The target is the copper chaperone CopZ from an unclassified Massilia.

Target sequence: MIHHSLQLASVLDVAGVIKVMDALRAVPGVDAVEAVSGERVVEVRFDQNRTSPQELGTVLARSGYPQQATRHAGGSCCGGCGG

Starting antibody Fv, with each chain numbered sequentially: VH: QVQLVQSGAEVKKPGSSVKVSCRASGGFDSDDGISWVRQAPGQGLEWMGGILDSDGTAHYAQKFQGRVTITADASTSTAYMELSSLRSEDTAVYYCARVVSYNRPGSGKNAYLIDYWGQGTLVTVSS VL: AIRMTQSPSSVSASVGDRVTITCRASQSINNYLAWYQQKPGKAPKLLIYSASRLASGVPSRFSGSGSGTDFTLTISSLQPEDFATYYCQQNYDLPLTFGPGTKVDIK

Computed backbone of the complex, before any changes:
């Protein structure tokens, strides 16, 4: 099980919390989801053999809750590694 | 933040109709629904019906079936509730309210949360 | 339709008291239960959704618990601004139904 934080582009309201939790809990391999209204972060626990942060991010985007654009990974990625 | 602004108070005679409007100042999201809830003086909250999903289908509480018509106009971000054949017991504050629709896991059905309310419209029915 | 009941119908309490309001559904509604606060002359305001989750801006003295058919709203330390009527509401199935309300008066 992996714990992962998803940073959203917009602050969640009550409707957003419900929709995000519903969408992520429907993904096979997701064990727990936590979100709080007034925040941009969603905490997810999932089985890395069944799903991935990329799949979870795609599910959120389809539900209308895209993540913040990722920061440049130039300094944190090993240069030339597959991305 | 969505704001729901309702039309002003109305005084009506028995047997007439009333049409209350509700404008969403941030526009309607295609996933957002609208409900209508009324409250007679000194009484509790009573759900009348709503357009709850993006298919635009209106649902009505059985008590109001046949007397209430709920519609929405996406181009103006406005919902309407029309109640006909008014009686004195229809004197109430009528609220519109935003509804969040989401799936119930494993059931194939949706759940519906009212998360924000308009200011209310007093309708007085007197002879 | 799913019938909702509340107890008590009214309560008078002092500032600082713990106030407990119960809500019962006529069938299991899992955690699809909301609580609303309504002050005189104002629209209802969402306090709690999904039985136990606080809405944005709601003070932490409010909490909700329960699942299935039995639910509780608790105000851990009653404040003067908590004078209001409190409604539970199931959002599990149509028609949406409210409890009859519990009026909280401050002594």
């Amino acid at each position: 099980m992996i714990h992962h934080s998803l940073q959203l582009a917009s602050v969640l309201d009550v409707a957003g919390v419900i929709k995000v939790m519903d969408a992520l809990r429907a993904v096979p391999g997701v064990d727990a989801v936590e979100a709080v209204s007034g925040e941009r972060v969603v905490e997810v626990r999932f089985d890395q053999n069944r799903t991935s942060p990329q799949e979870l991010g795609t599910v959120l985007a389809r539900s209308g809750y895209p993540q913040q654009a990722t920061r440049h990974a130039g300094g944190s990625c090993c240069g030339g590694c597959g991305g | 933040q969505v704001q729901l602004v309702q039309s002003g108070a109305e005084v009506k005679k028995p047997g007439s109709s009333v049409k209350v409007s509700c404008r969403a100042s941030g526009g309607f999201d295609s996933d957002d629904g609208i409900s209508w809830v009324r409250q007679a003086p000194g009484q509790g909250l009573e759900w009348m019906g709503g357009i709850l999903d993006s298919d635009g289908t209106a649902h009505y509480a059985q008590k109001f079936q046949g007397r209430v018509t709920i519609t929405a106009d996406a181009s103006t971000s406005t919902a309407y509730m029309e109640l006909s054949s008014l009686r004195s017991e229809d004197t109430a504050v009528y609220y519109c309210a935003r509804v969040v629709s989401y799936n119930r896991p494993g059931s194939g059905k949706n759940a519906y949360l009212i998360d924000y309310w308009g200011q209310g419209t007093l309708v007085t029915v007197s002879s | 339709a799913i019938r909702m009941t509340q107890s008590p119908s009214s309560v008078s309490a002092s500032v600082g008291d713990r106030v407990t309001i119960t809500c019962r559904a006529s069938q299991s509604i899992n955690n699809y239960l909301a609580w609303y606060q309504q002050k005189p002359g104002k629209a209802p305001k969402l306090l709690i959704y999904s039985a136990s989750r606080l809405a944005s801006g709601v003070p932490s003295r409010f909490s909700g618990s329960g699942s299935g058919t039995d639910f509780t709203l608790t105000i851990s330390s009653l404040q003067p601004e908590d004078f209001a009527t409190y409604y539970c509401q199931q959002n599990y199935d149509l028609p949406l139904t409210f409890g009859p309300g519990t009026k909280v008066d401050i002594k």

All structures and binding outcomes here are computed predictions, and none comes from an experiment.

Binding by the design with L to I at heavy position 113 (CDR-H3) and R to Y at light position 53 (CDR-L2) is predicted to trail that of the starting design. Neither antibody can be placed reliably on the target, so contacts offer no explanation. The starting design remains the best design so far.

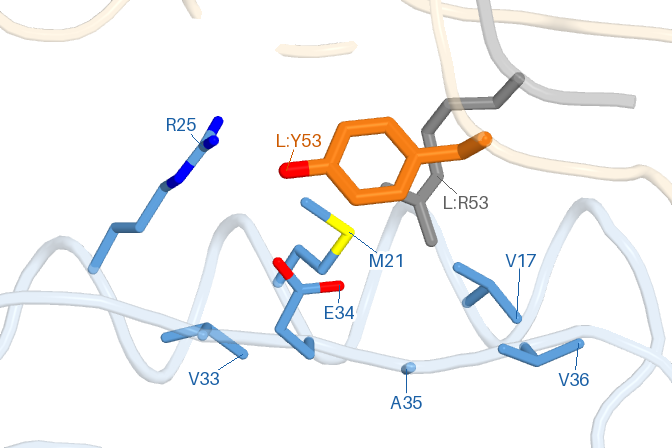
The R to Y replacement at light position 53 is shown near target M21, R25 and E34, with the old side chain gray, the new one orange and target residues blue. Dashes in these pictures mark polar contacts in a single prediction; the discussion ignores those that don't recur across predictions.

With L to V at heavy position 113 and S to L at light position 56 (CDR-L2) introduced, predicted affinity rises sharply. A well-defined complex appears, in which heavy V113 rests against I18 on a target helix and light L56 against target loop residues D13 and S37. Both are nonpolar side chains that can bury surface, though their contributions cannot be separated. This becomes the best design so far.

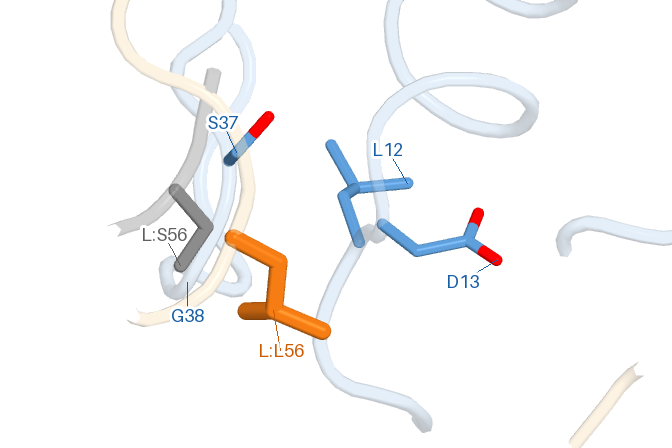
The S to L replacement at light position 56 is shown with target L12, D13, S37 and G38.

Following L to I at light position 54 (CDR-L2) and L to F at light position 56, the complex shows impaired binding in the model. Light residue 54 keeps its backbone hydrogen bond to target S37. Light F56 retains the leucine's contacts, reaches target G38 and adds a backbone hydrogen bond to S37. These gains do not explain the decline, and both replacements are dropped.

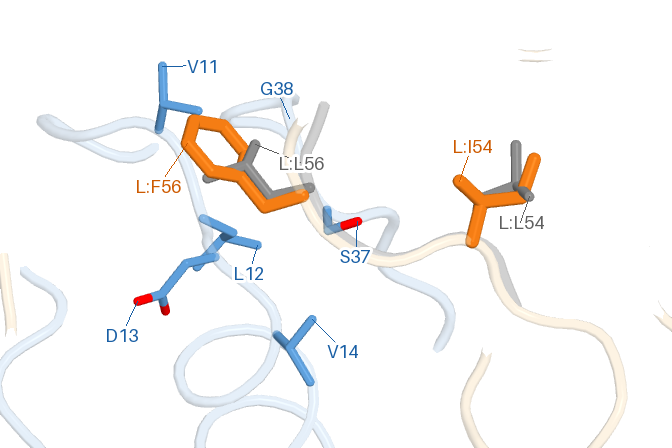
The light replacements L to I at position 54 and L to F at position 56 are shown with target D13, S37 and G38.

Grafting Y to Q at heavy position 102 (CDR-H3) onto the best design so far greatly improves its predicted grip. The tyrosine lies against target I18 and D22, whereas the glutamine keeps only I18. Neighboring heavy N103 now meets D22 and makes a backbone hydrogen bond with it. Removing the bulky ring may let the loop settle against the helix. The replacement is carried forward.

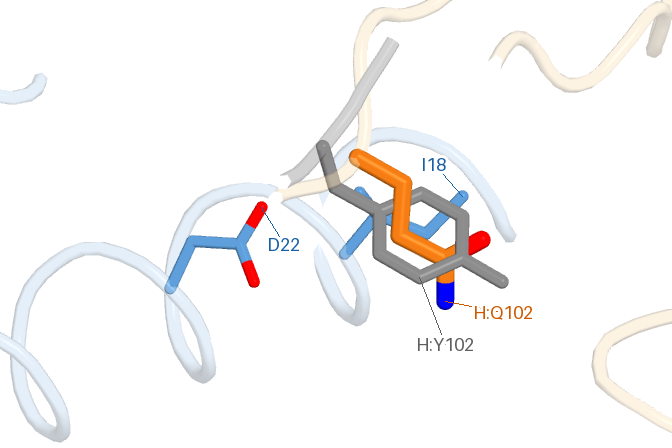
The Y to Q replacement at heavy position 102 is shown with target I18 and D22.

Consider S to L at heavy position 101 (CDR-H3) with Y to F at light position 49 (framework). Relative to the best design so far, predicted affinity is raised. Heavy residue 101 only grazes target I18 and D22 in either form, and light residue 49 stays against target V14, V17 and I18. Losing a hydroxyl may suit that nonpolar patch, but neither replacement is tested alone. Both join the best design so far.

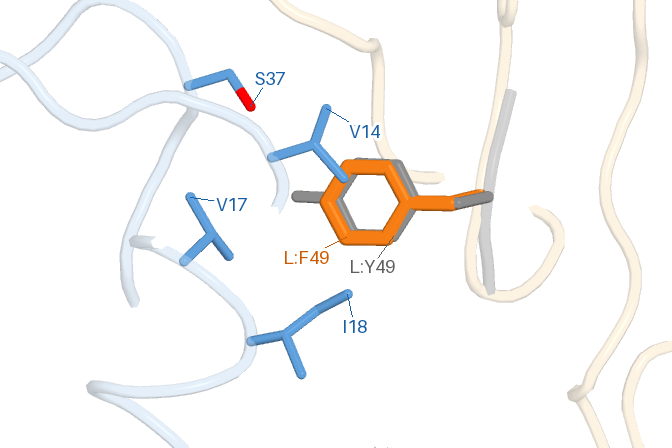
The Y to F replacement at light position 49 is shown with target V14, V17, I18 and S37.

One would expect the design with A to M at light position 55 (CDR-L2) to bind much more weakly than the best design so far. The alanine makes only glancing contact with target V14 and S37, yet with methionine the model finds no reliable arrangement of the complex. There is probably little room here for a longer side chain. Alanine stays.

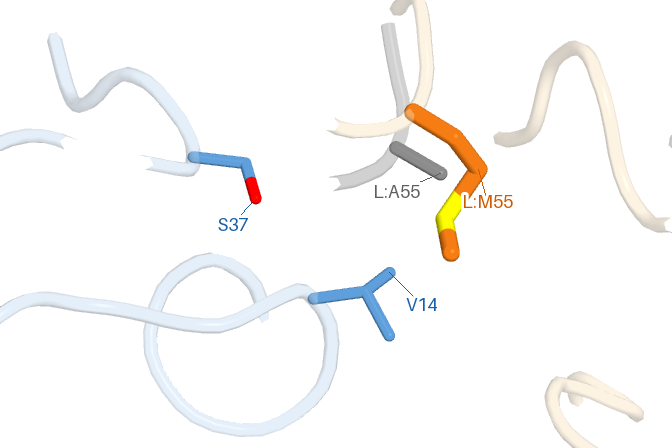
The A to M replacement at light position 55 is shown with target V14 and S37.

Binding by the design with L to R at heavy position 101 and Y to F at heavy position 116, both in CDR-H3, is predicted to resemble that of the best design so far. The arginine skims target I18 and D22 as the leucine does, forming no salt bridge, while heavy residue 116 loses a faint contact with target D13. Both positions appear peripheral, and neither replacement is kept.

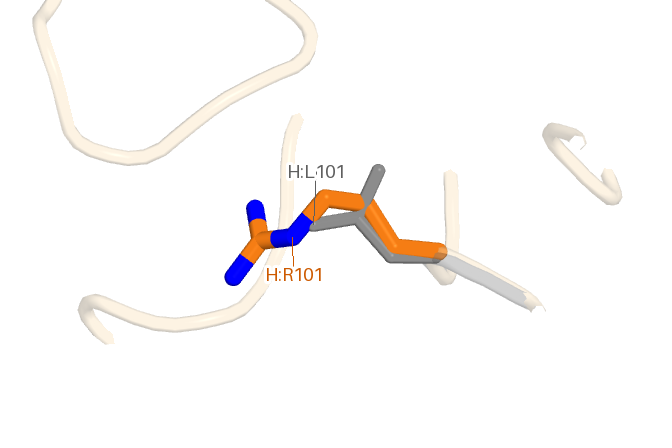
The L to R replacement at heavy position 101 is shown, with no target residue close enough to be drawn.

With D to L at heavy position 29 (CDR-H1) introduced, computed affinity holds about steady. The aspartate forms a salt bridge with target K19, whereas the leucine has no lasting contact with the target. The bridge may be worth little because water competes for exposed charges, or because heavy D32 also pairs with K19. The best design so far keeps its aspartate.

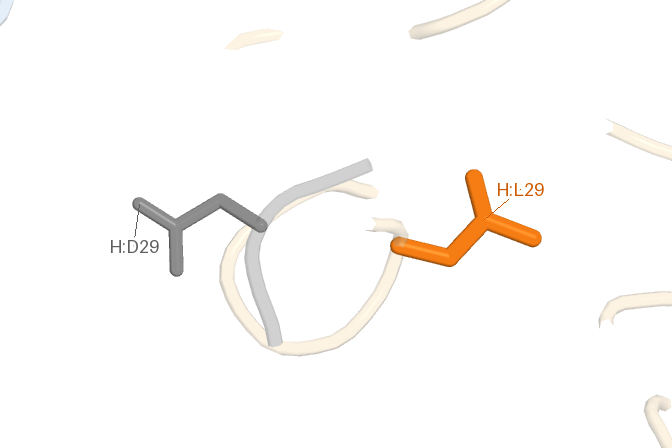
The D to L replacement at heavy position 29 is shown with the old binder laid onto the new pose and no target residue close enough to be drawn.

Following R to K at heavy position 98 (CDR-H3) and A to I at light position 55, the complex shows severely impaired predicted binding. Beforehand, heavy R98 brushes target D13 and A15, and light A55 brushes V14 and S37. Afterward, no dependable binding mode is found. Crowding at light position 55 would fit the methionine result, although the lysine may also contribute. Both replacements are discarded.

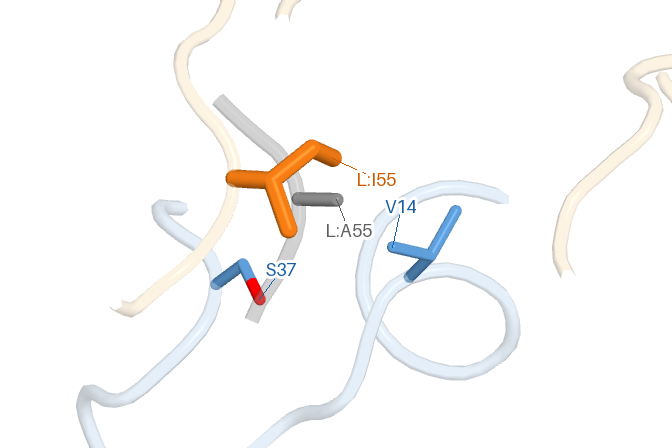
The A to I replacement at light position 55 is shown with target V14 and S37.

Grafting R to M at light position 53 and A to L at light position 55 onto the best design so far greatly loosens its modelled grip. The antibody again has no well-defined position on the target. Light R53 ordinarily lies against target M21, forms a salt bridge with E34 on a strand and hydrogen bonds to the backbone of A35, despite the nearby positive charge of R25. Methionine cannot reproduce those polar interactions, but enlarging light A55 could alone account for the loss. Neither replacement is kept.

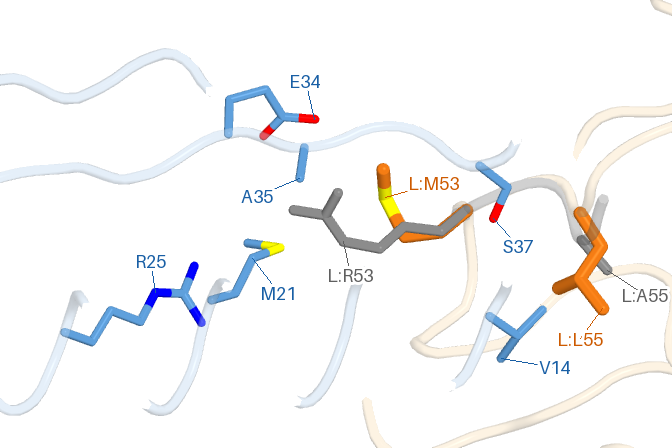
The light replacements R to M at position 53 and A to L at position 55 are shown near target V14, M21, E34 and S37, with the variant laid onto the earlier design's pose.

Consider V to P at heavy position 113 with Y to F at heavy position 116. Predicted affinity is neither appreciably raised nor lowered. Proline takes over the valine's contact with target I18, suggesting that another compact, nonpolar residue can serve here. Heavy F116 again gives up the marginal contact with target D13. The best design so far is unchanged.

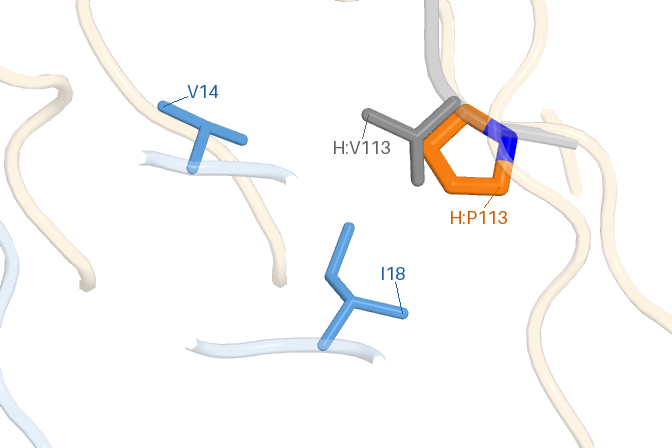
The V to P replacement at heavy position 113 is shown with target V14 and I18.

One would expect the design with Q to Y at heavy position 102 and D to N at heavy position 115 (CDR-H3) to bind far more weakly than the best design so far. The tyrosine regains target D22 alongside I18, while heavy residue 115 leaves target V14 and only grazes A15. Heavy V100 loses its packing with target I18 and K19, and heavy D29 loses its salt bridge. The result agrees with the earlier preference for glutamine, though the asparagine may share responsibility. Both replacements are dropped.

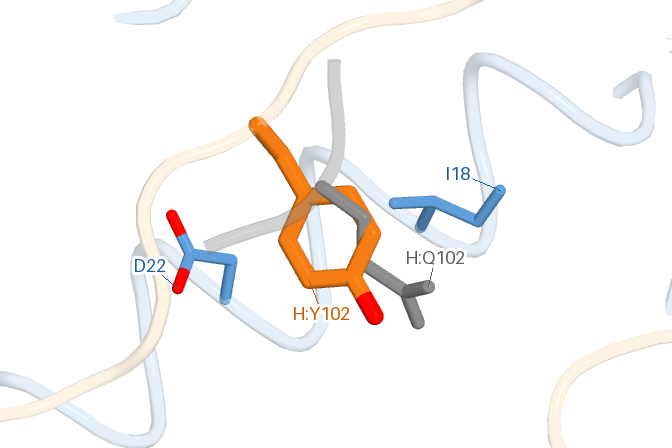
The Q to Y replacement at heavy position 102 is shown with target I18 and D22, with the old binder laid onto the new pose.

Binding by the design with D to G at heavy position 29 and F to V at light position 49 is predicted to fall short of that of the best design so far. Glycine gives up the salt bridge to target K19. Valine reaches only target V14, where phenylalanine also covers V17 and I18. Heavy Y116 gains a hydrogen bond to target D13, but heavy D115 leaves V14 and sits near the like charge of D13. Since the bridge is dispensable in the leucine design, losing the ring is the likelier cause, though glycine could also loosen its loop. Neither replacement is kept.

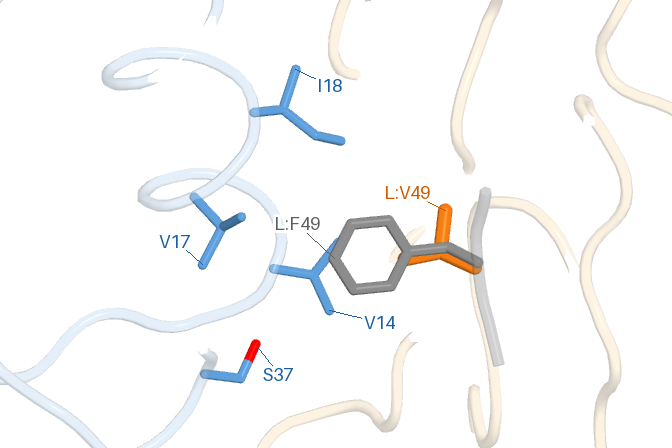
The F to V replacement at light position 49 is shown with target V14, V17, I18 and S37.

With V to G at heavy position 113 and R to K at light position 53 introduced, predicted affinity falls steeply. Glycine has no side chain to cover target I18. Lysine preserves the salt bridge with target E34 but loses the arginine's contacts with M21 and A35. The antibody shifts on the target, and heavy V100 parts from target K19. Either replacement could be responsible, and both are discarded.

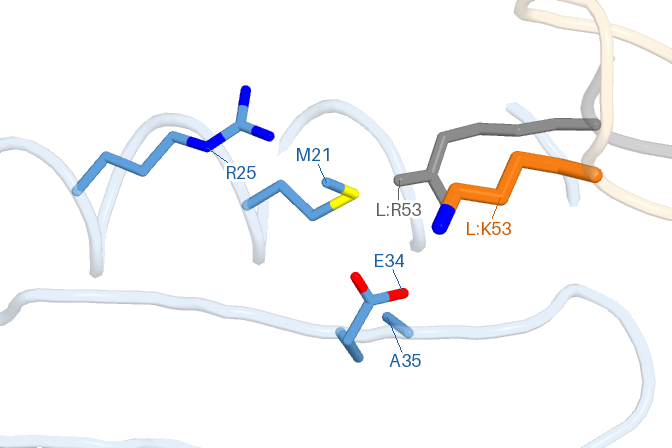
The R to K replacement at light position 53 is shown with target M21, R25, E34 and A35.

Following D to S at heavy position 29, the complex shows essentially unchanged binding in the model. The salt bridge to target K19 gives way to a slight touch. As with leucine, removing this charge appears to cost little. The best design so far stays as it is.

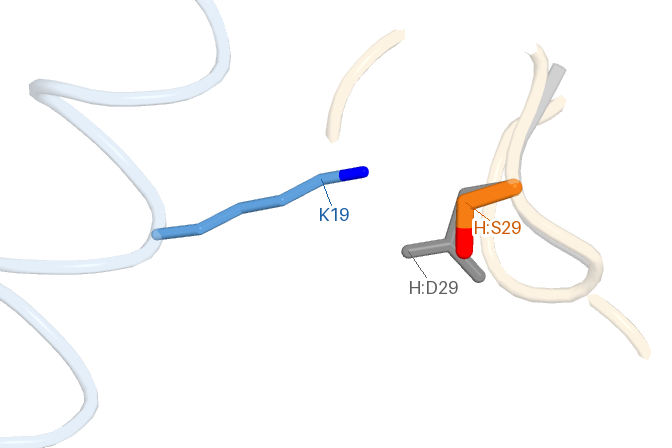
The D to S replacement at heavy position 29 is shown with target K19.

Grafting L to H at light position 54 and L to K at light position 56 onto the best design so far leaves its predicted grip about the same. Histidine preserves the hydrogen bond to target S37, which relies on the backbone. Lysine trades the leucine's contacts with target D13 and S37 for one with G38, and heavy D115 comes near the like charge of D13. This edge of the interface seems to accept polar side chains, but the replacements are not adopted.

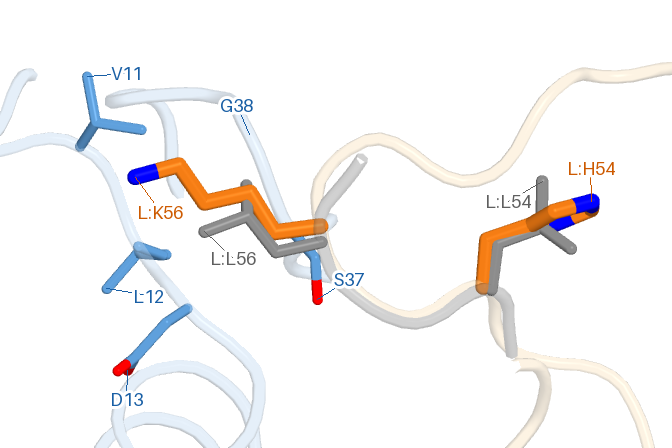
The light replacements L to H at position 54 and L to K at position 56 are shown with target D13, S37 and G38.

The best design overall carries S to L at position 101, Y to Q at position 102 and L to V at position 113 in the heavy chain, with Y to F at position 49 and S to L at position 56 in the light chain. It is predicted to bind far better than the starting design, through a well-defined interface.

Its sequence is: VH: QVQLVQSGAEVKKPGSSVKVSCRASGGFDSDDGISWVRQAPGQGLEWMGGILDSDGTAHYAQKFQGRVTITADASTSTAYMELSSLRSEDTAVYYCARVVLQNRPGSGKNAYVIDYWGQGTLVTVSS VL: AIRMTQSPSSVSASVGDRVTITCRASQSINNYLAWYQQKPGKAPKLLIFSASRLALGVPSRFSGSGSGTDFTLTISSLQPEDFATYYCQQNYDLPLTFGPGTKVDIK

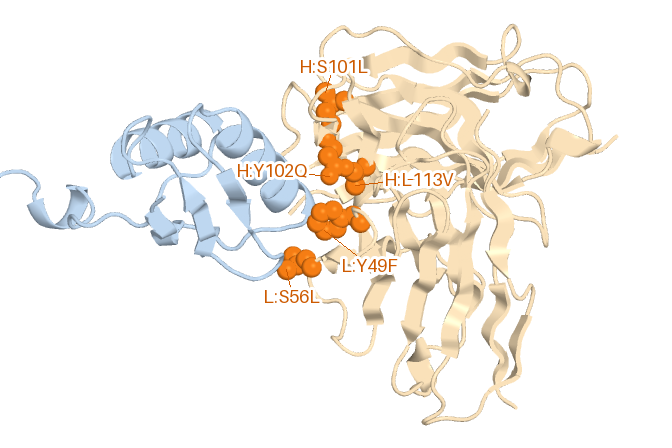
The whole final complex is shown with the target pale blue, the binder pale orange and the side chains that differ from the start as orange spheres.

The predictions favor a binder that covers the target's nonpolar helical face at V14, A15, V17 and I18. Light F49 supplies a broad ring beside light L46, heavy V100 adds nonpolar packing, and heavy D115 rests against target V14. Heavy position 113 appears to suit a compact residue such as valine or proline. Glutamine is preferred to tyrosine at heavy position 102, apparently letting heavy N103 reach target D22.

Around that face, the predictions favor keeping light R53, which spans target M21, E34 and A35, although it is never replaced alone. Light residue 54 holds target S37 through a backbone hydrogen bond, and light position 56 accepts leucine or, alongside H54, lysine. Heavy D29 and D32 pair with target K19, but the charge at position 29 is dispensable, and heavy positions 101 and 116 seem tolerant.

The clearest thing to avoid is enlarging light A55. Designs that shrink light F49, remove the side chain at heavy position 113, or combine light I54 with F56 are also predicted to bind more weakly, though each of these results comes from paired replacements.